The target is a bacterial D,D-heptose 1,7-bisphosphate phosphatase.

Target sequence: MKRKAIFLDRDGTINPDPGYISNSDDFNLFDGVAESLAAIKKAGYLLILISNQSGIARKLITPEALDKIHEKLQKLLKPYDAEFDAIYFCPHHPDFPYEGITDCNCRKPKPGMILQAIKDWGIDPSLSYMAGDRDSDIKAGIKSSVEPVLISKSPSEKYPETRHFQNMQDFVKWLLSGTL

Starting nanobody, numbered sequentially along the chain: EVQLVESGGGLVQPGGSLRLSCAASGFTGSVISDEWVRQAPGKGLEWVSEIRVDTDTIKYPQSVRGRFTISRDNAKNTLYLQMNSLRPEDTAVYYCAKWIFEITDDGFGIQRPVRGQGTLVTVSS

Co-folded model of the target and the binder:
Amino acid sequence: MKRKAIFLDRDGTINPDPGYISNSDDFNLFDGVAESLAAIKKAGYLLILISNQSGIARKLITPEALDKIHEKLQKLLKPYDAEFDAIYFCPHHPDFPYEGITDCNCRKPKPGMILQAIKDWGIDPSLSYMAGDRDSDIKAGIKSSVEPVLISKSPSEKYPETRHFQNMQDFVKWLLSGTL
Amino acid sequence: EVQLVESGGGLVQPGGSLRLSCAASGFTGSVISDEWVRQAPGKGLEWVSEIRVDTDTIKYPQSVRGRFTISRDNAKNTLYLQMNSLRPEDTAVYYCAKWIFEITDDGFGIQRPVRGQGTLVTVSS
Repeated sequence: MKRKAIFLDRDGTINPDPGYISNSDDFNLFDGVAESLAAIKKAGYLLILISNQSGIARKLITPEALDKIHEKLQKLLKPYDAEFDAIYFCPHHPDFPYEGITDCNCRKPKPGMILQAIKDWGIDPSLSYMAGDRDSDIKAGIKSSVEPVLISKSPSEKYPETRHFQNMQDFVKWLLSGTL
Repeated sequence: EVQLVESGGGLVQPGGSLRLSCAASGFTGSVISDEWVRQAPGKGLEWVSEIRVDTDTIKYPQSVRGRFTISRDNAKNTLYLQMNSLRPEDTAVYYCAKWIFEITDDGFGIQRPVRGQGTLVTVSS
């Protein structure tokens, strides 16, 4: 039986985005996010993180520093039983070669990470959502046949038809409004 | 593909000991942490031990501290759980689990869990 998932962007969606976070001590969740993710998991969704981490190609963060940030993320979520089921990240940037790659299929808005997660977990894209704070998240969702959800102060100018919420809590209220 | 196979479970009397093993194969990436978790009949998963690979930090919950010891043999790619002073409430299916890191052929990173099929431990008179 195919599973349902919430694919989530990291920076700007579940945590403040001050630029390139390189120290796990600087990583914190927005208020209410941990509870929102817990409710999503209780409703039977897989939680899958889908993030561009071009700071690696740009040499602004190390892979080791990113691993520490991921550890902090899961530590913050563990008391709520809200840990991510998997983490996918793209280290690439079109202007900065990383291990010989500048043109990849994984950097959002390309759908490569979402498509891989769908395959790895047997996910039904029609039962799933891709939530993020940028147009690249919207487009990655569209390209993978997963409904995009914008979490931001304002709706998208380029994709005005996209379902939009100002915060994670409002998204989760909508998502669960008929499932109690 | 990563595979984890647990062994060493069985029937033991209260106060007895068992040593569980977890053989791992098929890694194309690296291990972030090693864990043992258990599921008692009719209950959810309960964490019982962890080793962080980068720091070798070992943690146990109070329910097993002083009785259970996690260890690993990197040469054999095997994780162990030594269980002493077993009690009836330790009856459960025991799973080894790993949080792993892989890089795909397309060059992006994945961190995900892998868990074995489990081995049954029964503590009964």

All structures and outcomes here are computed predictions, and none has been tested experimentally.

## Mutant 1: D54E/W99M/P113Q

In the starting binder, CDR2 residue D54 forms a salt bridge with target K68, close to the acidic D67 and E71. In CDR3, W99 rests on target D85 and P113 on target W121. With D54E/W99M/P113Q, the design ranks far worse. Its pose is too uncertain to show which substitution is responsible.

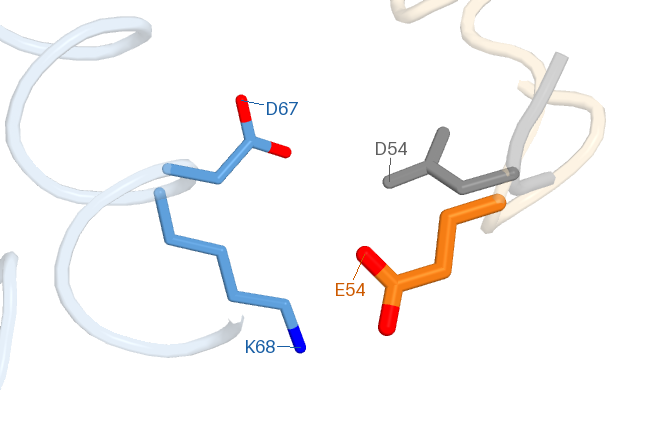
D54E beside target D67 and K68, with the old side chain gray, the new one orange and target residues blue. These views use one predicted model apiece and draw its polar contacts as dashes; the discussion ignores those that don't recur across predictions.

## Mutant 2: R52Y/T55E/D106Y

Binder R52 forms a salt bridge with target E71, its CDR2 neighbour T55 has no lasting contact, and D106 in CDR3 grazes target H92 and I101. Predicted affinity decreases with R52Y/T55E/D106Y. No reliable pose emerges, but making CDR2 more negative may suit this acidic patch poorly.

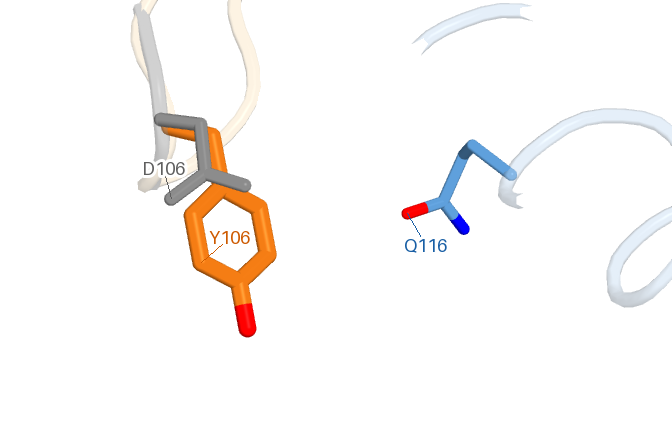
D106Y, shown with target Q116.

## Mutant 3: D106Y/G109A

D106Y/G109A changes the lightly engaged binder D106 along with G109, whose backbone hydrogen-bonds to that of target F89. The mutant comes out behind in the prediction. Its placement is uncertain, though glycine's backbone freedom may help CDR3 lie along the target strand.

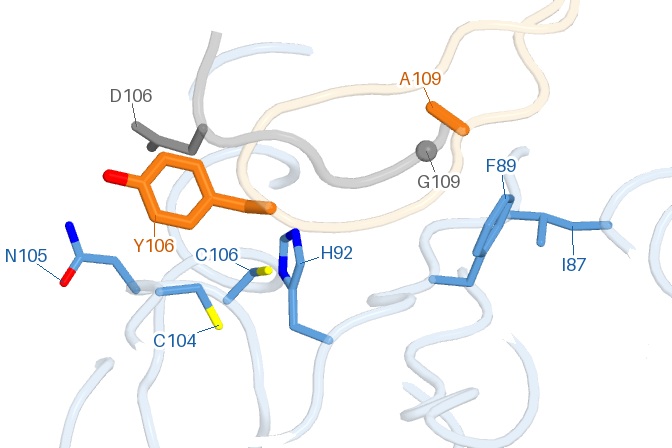
D106Y/G109A overlaid on the earlier pose, near target I87, F89, H92 and C106.

## Mutant 4: I32K/F101W

I32 in CDR1 brushes target D67, and F101 in CDR3 lies against target F89. I32K/F101W ranks worse than the start, which remains the best design so far. Tryptophan may be too bulky here, but without a dependable pose the lysine is equally open to suspicion.

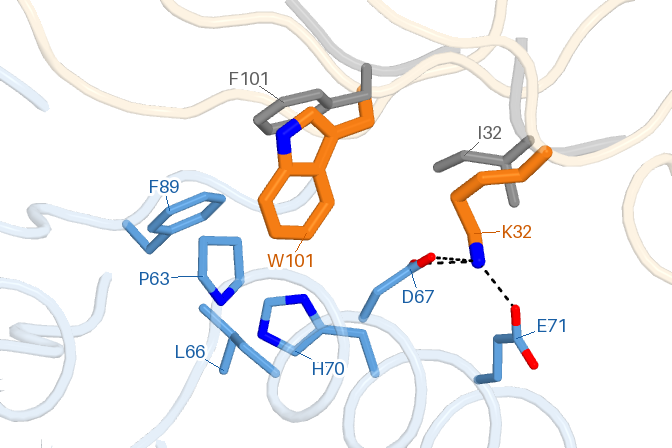
I32K/F101W with target D67, H70, E71 and F89.

## Mutant 5: F108S

F108S removes a CDR3 ring that sits against target C106, M113 and Q116. The modelled interface improves, making this the best design so far.

Serine keeps only the C106 contact, while the surrounding interface shifts. Binder E35 gains a salt bridge with target K78, binder T104 reaches target Q116, and binder W99 leaves target D85. Binder D54 loses both its bridge to target K68 and its proximity to E71, which binder E50 now approaches. The gain may reflect this resettling more than any contact made by serine.

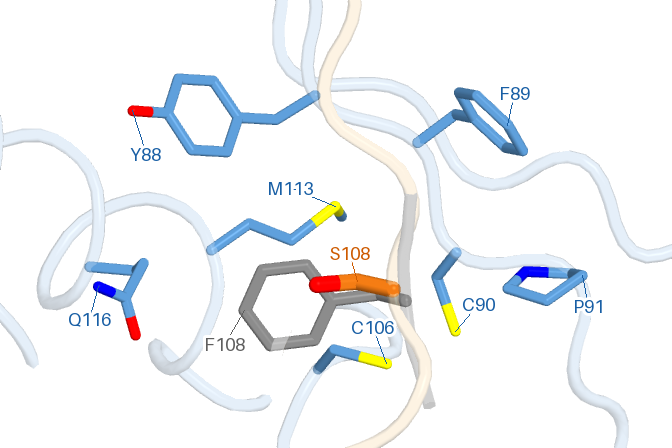
F108S among target Y88, C106, M113 and Q116.

## Mutant 6: W99Y/G109P/Q111L

Binder W99 now lies on target helix residues D67, H70, E71 and Q74. Binder G109 and Q111 make backbone hydrogen bonds to target F89 and I87, and Q111 also bonds to target D67 and H70. Predicted affinity decreases sharply with W99Y/G109P/Q111L. The pose is unresolved, but proline is a plausible cause, since it lacks the amide hydrogen used in strand pairing.

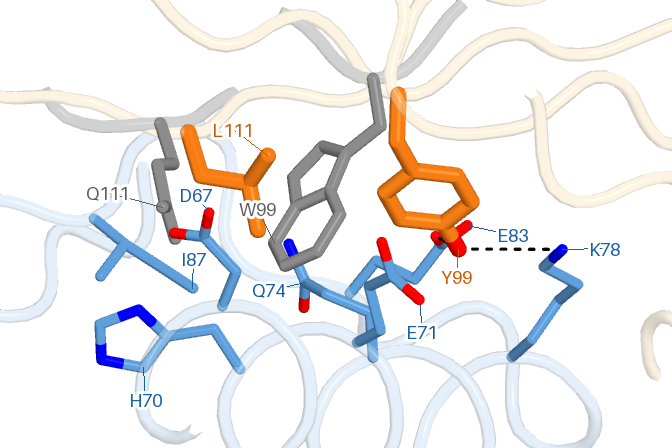
W99Y and Q111L with target D67, H70, E71, Q74 and I87.

## Mutant 7: D54S/F101V

Binder D54 now only skims target E64, while binder F101 still rests on target F89. D54S/F101V comes out far behind in the prediction and cannot be placed reliably. A short, beta-branched valine may fail to reach F89, although its effect cannot be separated from the serine's.

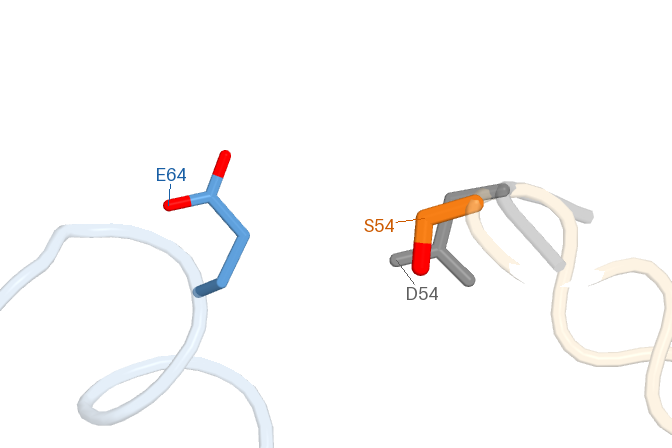
D54S near target E64.

## Mutant 8: S33T/F101L

S33T/F101L alters a CDR1 serine in slight contact with target E71 and the ring resting on target F89. This mutant ranks better, and both substitutions are carried forward.

Binder T33 remains marginal, L101 keeps the contact with target F89, and framework W47 now meets target K78. Position 101 evidently needs no aromatic ring. Leucine may offer a suitable size and shape, but neither substitution can take sole credit.

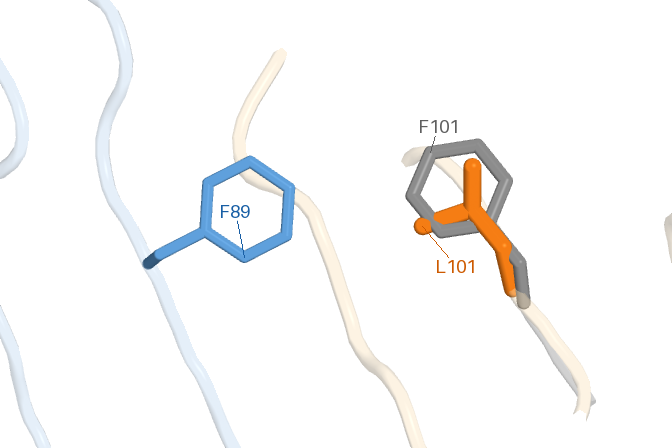
F101L against target F89.

## Mutant 9: W99F/S108F/Q111L

Binder W99 contacts target H70, E71, Q74 and I87, and binder S108 touches target C106. Binder Q111 hydrogen-bonds to target D67, H70 and the I87 backbone while leaning on H70 and F89. With W99F/S108F/Q111L, predicted affinity increases, and this becomes the best design so far.

Binder F99 stays on the helix, and the restored F108 spans target Y88, C106, M113 and Q116. Binder L111 keeps only the backbone hydrogen bond and fits against target H70, I87 and F89, while binder I32 gains target E71. Closer hydrophobic packing probably helps. Since serine earlier beat phenylalanine at 108, the ring's value may depend on its neighbours, or the other substitutions may outweigh its cost.

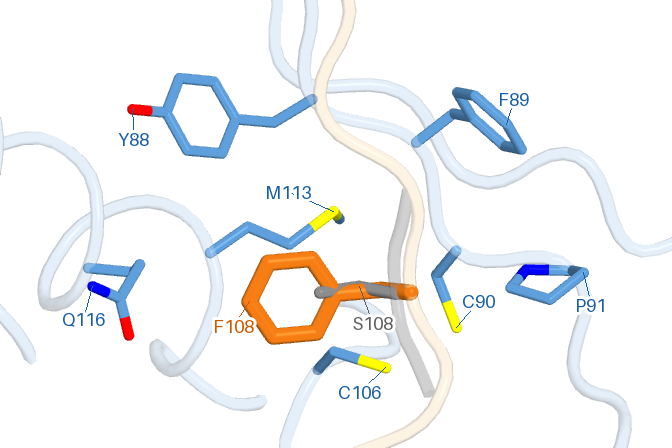
S108F among target Y88, C106, M113 and Q116.

## Mutant 10: G107Y/I110F

In CDR3, G107 grazes target P91, H92 and I101, and I110 sits on target Y88. The modelled interface deteriorates greatly with G107Y/I110F.

Binder Y107 makes a backbone hydrogen bond to target H92 and leans on I101, while binder F110 spreads over target A86, Y88 and W121. These added contacts do not explain the loss, though accommodating both rings may strain the loop.

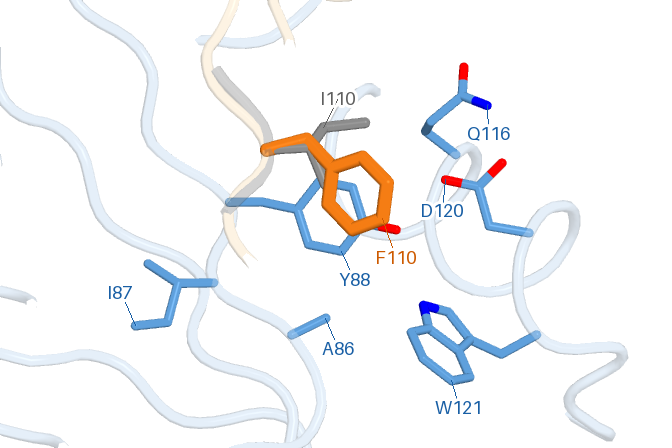
I110F with target A86, Y88 and W121.

## Mutant 11: F108L/G109I

F108L/G109I replaces the ring covering target Y88, C106, M113 and Q116 and the glycine paired with target F89. It ranks worse.

Binder L108 retains those partners and adds F89. Binder I109 keeps the backbone bond and lays its side chain on target F89 and P91, while binder L101 loses F89. The new side chains may therefore displace an existing contact.

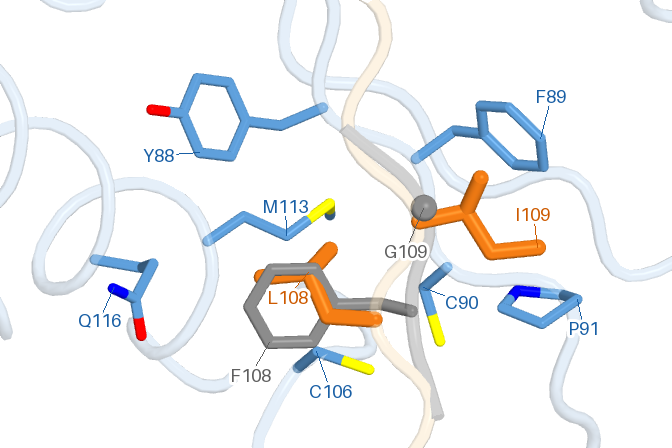
F108L/G109I near target Y88, F89, P91 and M113.

## Mutant 12: I32E/R52Q/F99R

Along the target helix, binder I32 touches D67 and E71, binder R52 lies on K68 and bridges to E71, and binder F99 covers H70, E71 and Q74. I32E/R52Q/F99R comes out behind in the prediction.

Binder R99 forms a salt bridge with target D67 but gives up H70 and Q74, and binder E32 puts a negative charge beside that same aspartate. The bridge from binder E35 to target K78 also disappears. The new ion pair apparently cannot offset the repulsion and lost packing.

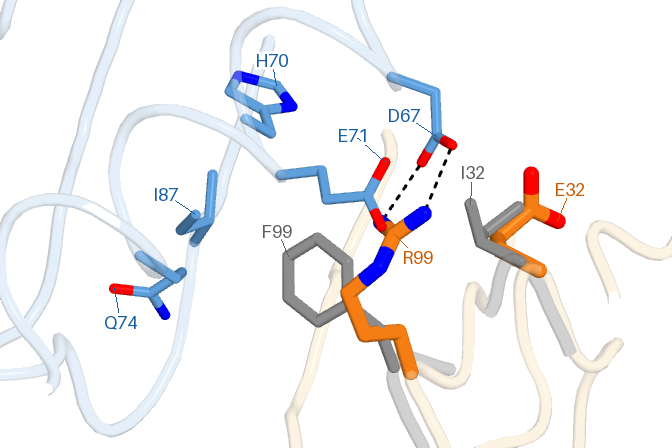
I32E and F99R with target D67, H70, E71 and Q74.

## Mutant 13: I110V

I110V shortens the side chain resting on target Y88. Predicted affinity is essentially unchanged, and isoleucine stays. Valine still reaches Y88, suggesting that the extra carbon contributes little.

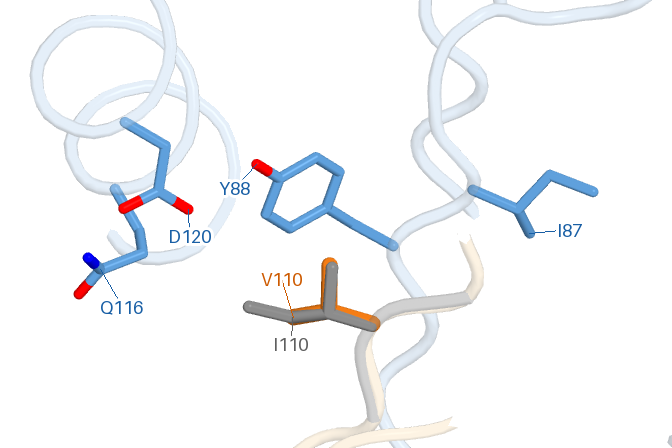
I110V beside target I87 and Y88.

## Mutant 14: F99Q/G107A/P113K

Binder F99 covers target H70, E71 and Q74, whereas G107 only brushes the target loop at H92, and P113 skims target Q74, F84 and D85. F99Q/G107A/P113K ranks far worse.

Binder Q99 holds no stable contact, A107 gains a backbone hydrogen bond to target H92, and K113 hardly reaches target D85. Binder I32 and E35 also lose their helix contacts. Removing the ring at 99 may loosen this whole side of the interface.

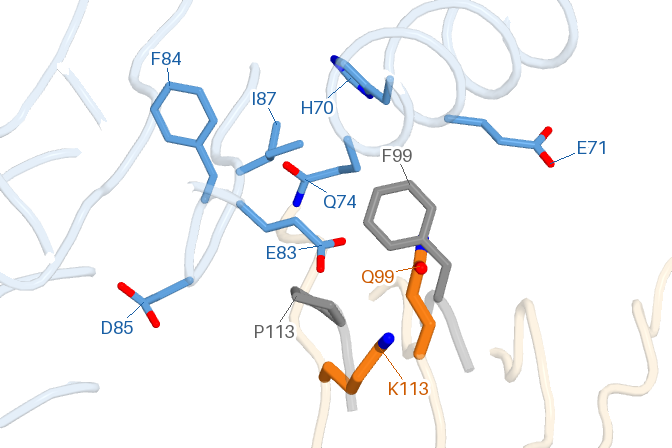
F99Q and P113K with target H70, E71, Q74 and D85.

## Mutant 15: R52Q

R52Q removes an arginine that pairs with target E71 but also lies against the positively charged K68. The mutant comes out about level in the prediction and is not kept.

Glutamine touches both residues only lightly, and binder D54 regains its salt bridge to target K68. Lost attraction and relieved repulsion may roughly cancel.

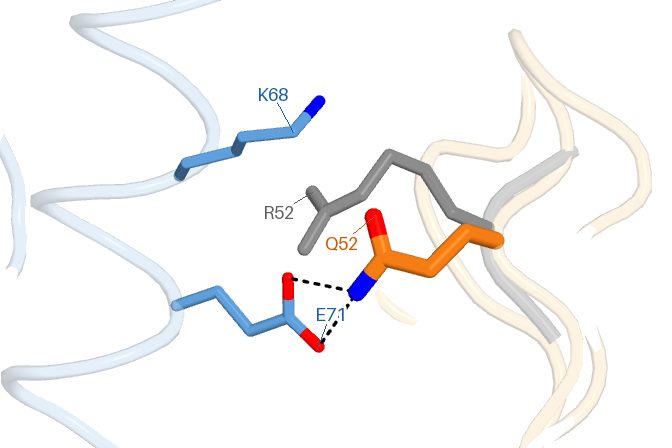
R52Q beside target K68 and E71.

## Mutant 16: R52E/L111S

R52E/L111S reverses the charge paired with target E71 and removes the leucine nestled against target H70, I87 and F89. It ranks about the same, so the best design so far stands.

Binder E52 sits near the like-charged E71, and binder S111 retains just the backbone bond to target I87. The contacts do not explain this tolerance, but the backbone at 111 may matter more than its side chain.

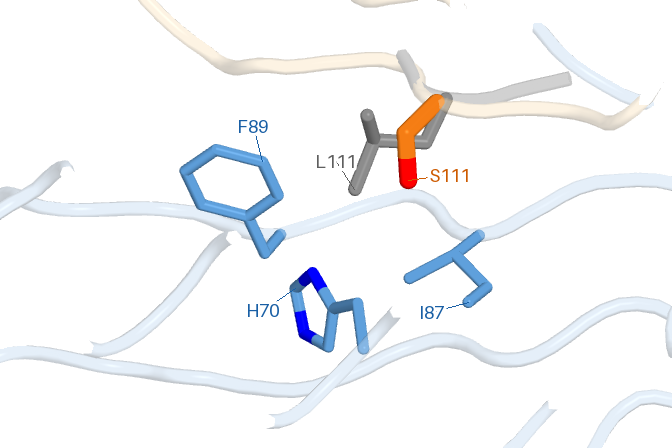
L111S with target H70, I87 and F89.

## Mutant 17: E35Y/D54A/R112I

E35 in CDR1 forms a salt bridge with target K78. Binder D54 grazes target E64, and R112 in CDR3 lightly meets target D85, A86 and W121. Predicted affinity decreases steeply with E35Y/D54A/R112I. No trustworthy pose remains, so losing the K78 bridge is only one possible explanation.

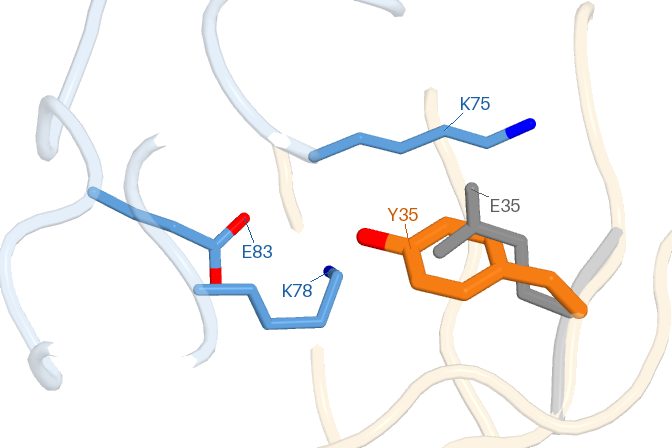
E35Y overlaid on the earlier pose, near target K75, K78 and E83.

## Mutant 18: G107A/F108Y/G109R

Binder G107 brushes target H92, F108 covers the target patch around M113, and G109 pairs with target F89. With G107A/F108Y/G109R, the modelled interface deteriorates severely.

Binder A107 stays peripheral, while R109 keeps the backbone bond and adds a salt bridge to target E99. Binder Y108 leaves target Y88 and M113 for N105 and G112. The added bulk may shift the loop at a cost the new bridge cannot repay.

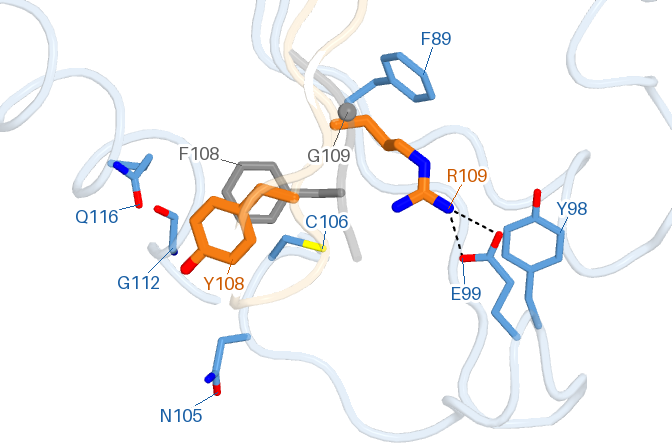
F108Y and G109R with target F89, E99, N105, C106 and G112.

## What this target wants

The best design overall is mutant 9, which differs from the start by S33T/W99F/F101L/Q111L. It ranks far better than the start, and its interface is predicted with moderate confidence.

Final sequence: EVQLVESGGGLVQPGGSLRLSCAASGFTGSVITDEWVRQAPGKGLEWVSEIRVDTDTIKYPQSVRGRFTISRDNAKNTLYLQMNSLRPEDTAVYYCAKFILEITDDGFGILRPVRGQGTLVTVSS

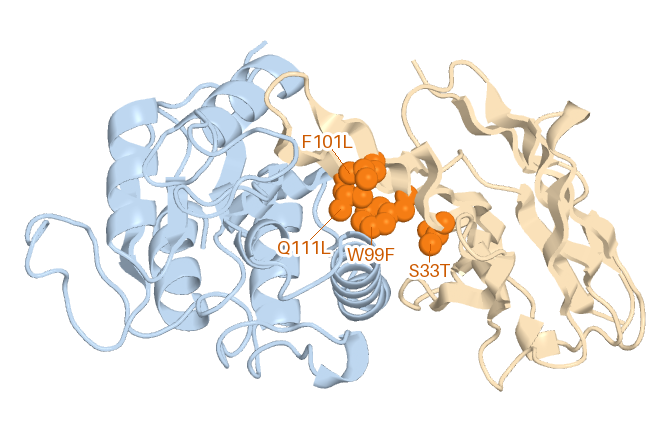
The final complex, with the target pale blue, the binder pale orange and side chains that differ from the start as orange spheres.

The predictions favor a CDR3 that pairs with the target strand, with backbone hydrogen bonds from binder 109 to target F89 and from binder 111 to target I87. Around this pairing they favor phenylalanine at 99 on the target helix, leucine at 101 on target F89, and isoleucine or valine at 110 on target Y88. Binder F108 and L111 pack well in the best design, although serine is tolerated at each in some backgrounds.

Outside CDR3, the favored arrangement has binder I32 against target D67 and E71, with binder E35 and E50 paired to target K78 and K75. The charge at binder 52 appears to matter little.

The predictions argue for keeping binder G107 and G109, and against polar residues at 99, a ring at 110 or a charge at 32. Each of those changes appears only alongside others, so individual blame remains uncertain. Extra contacts alone are a poor guide here, because several mutants gain them and still rank worse.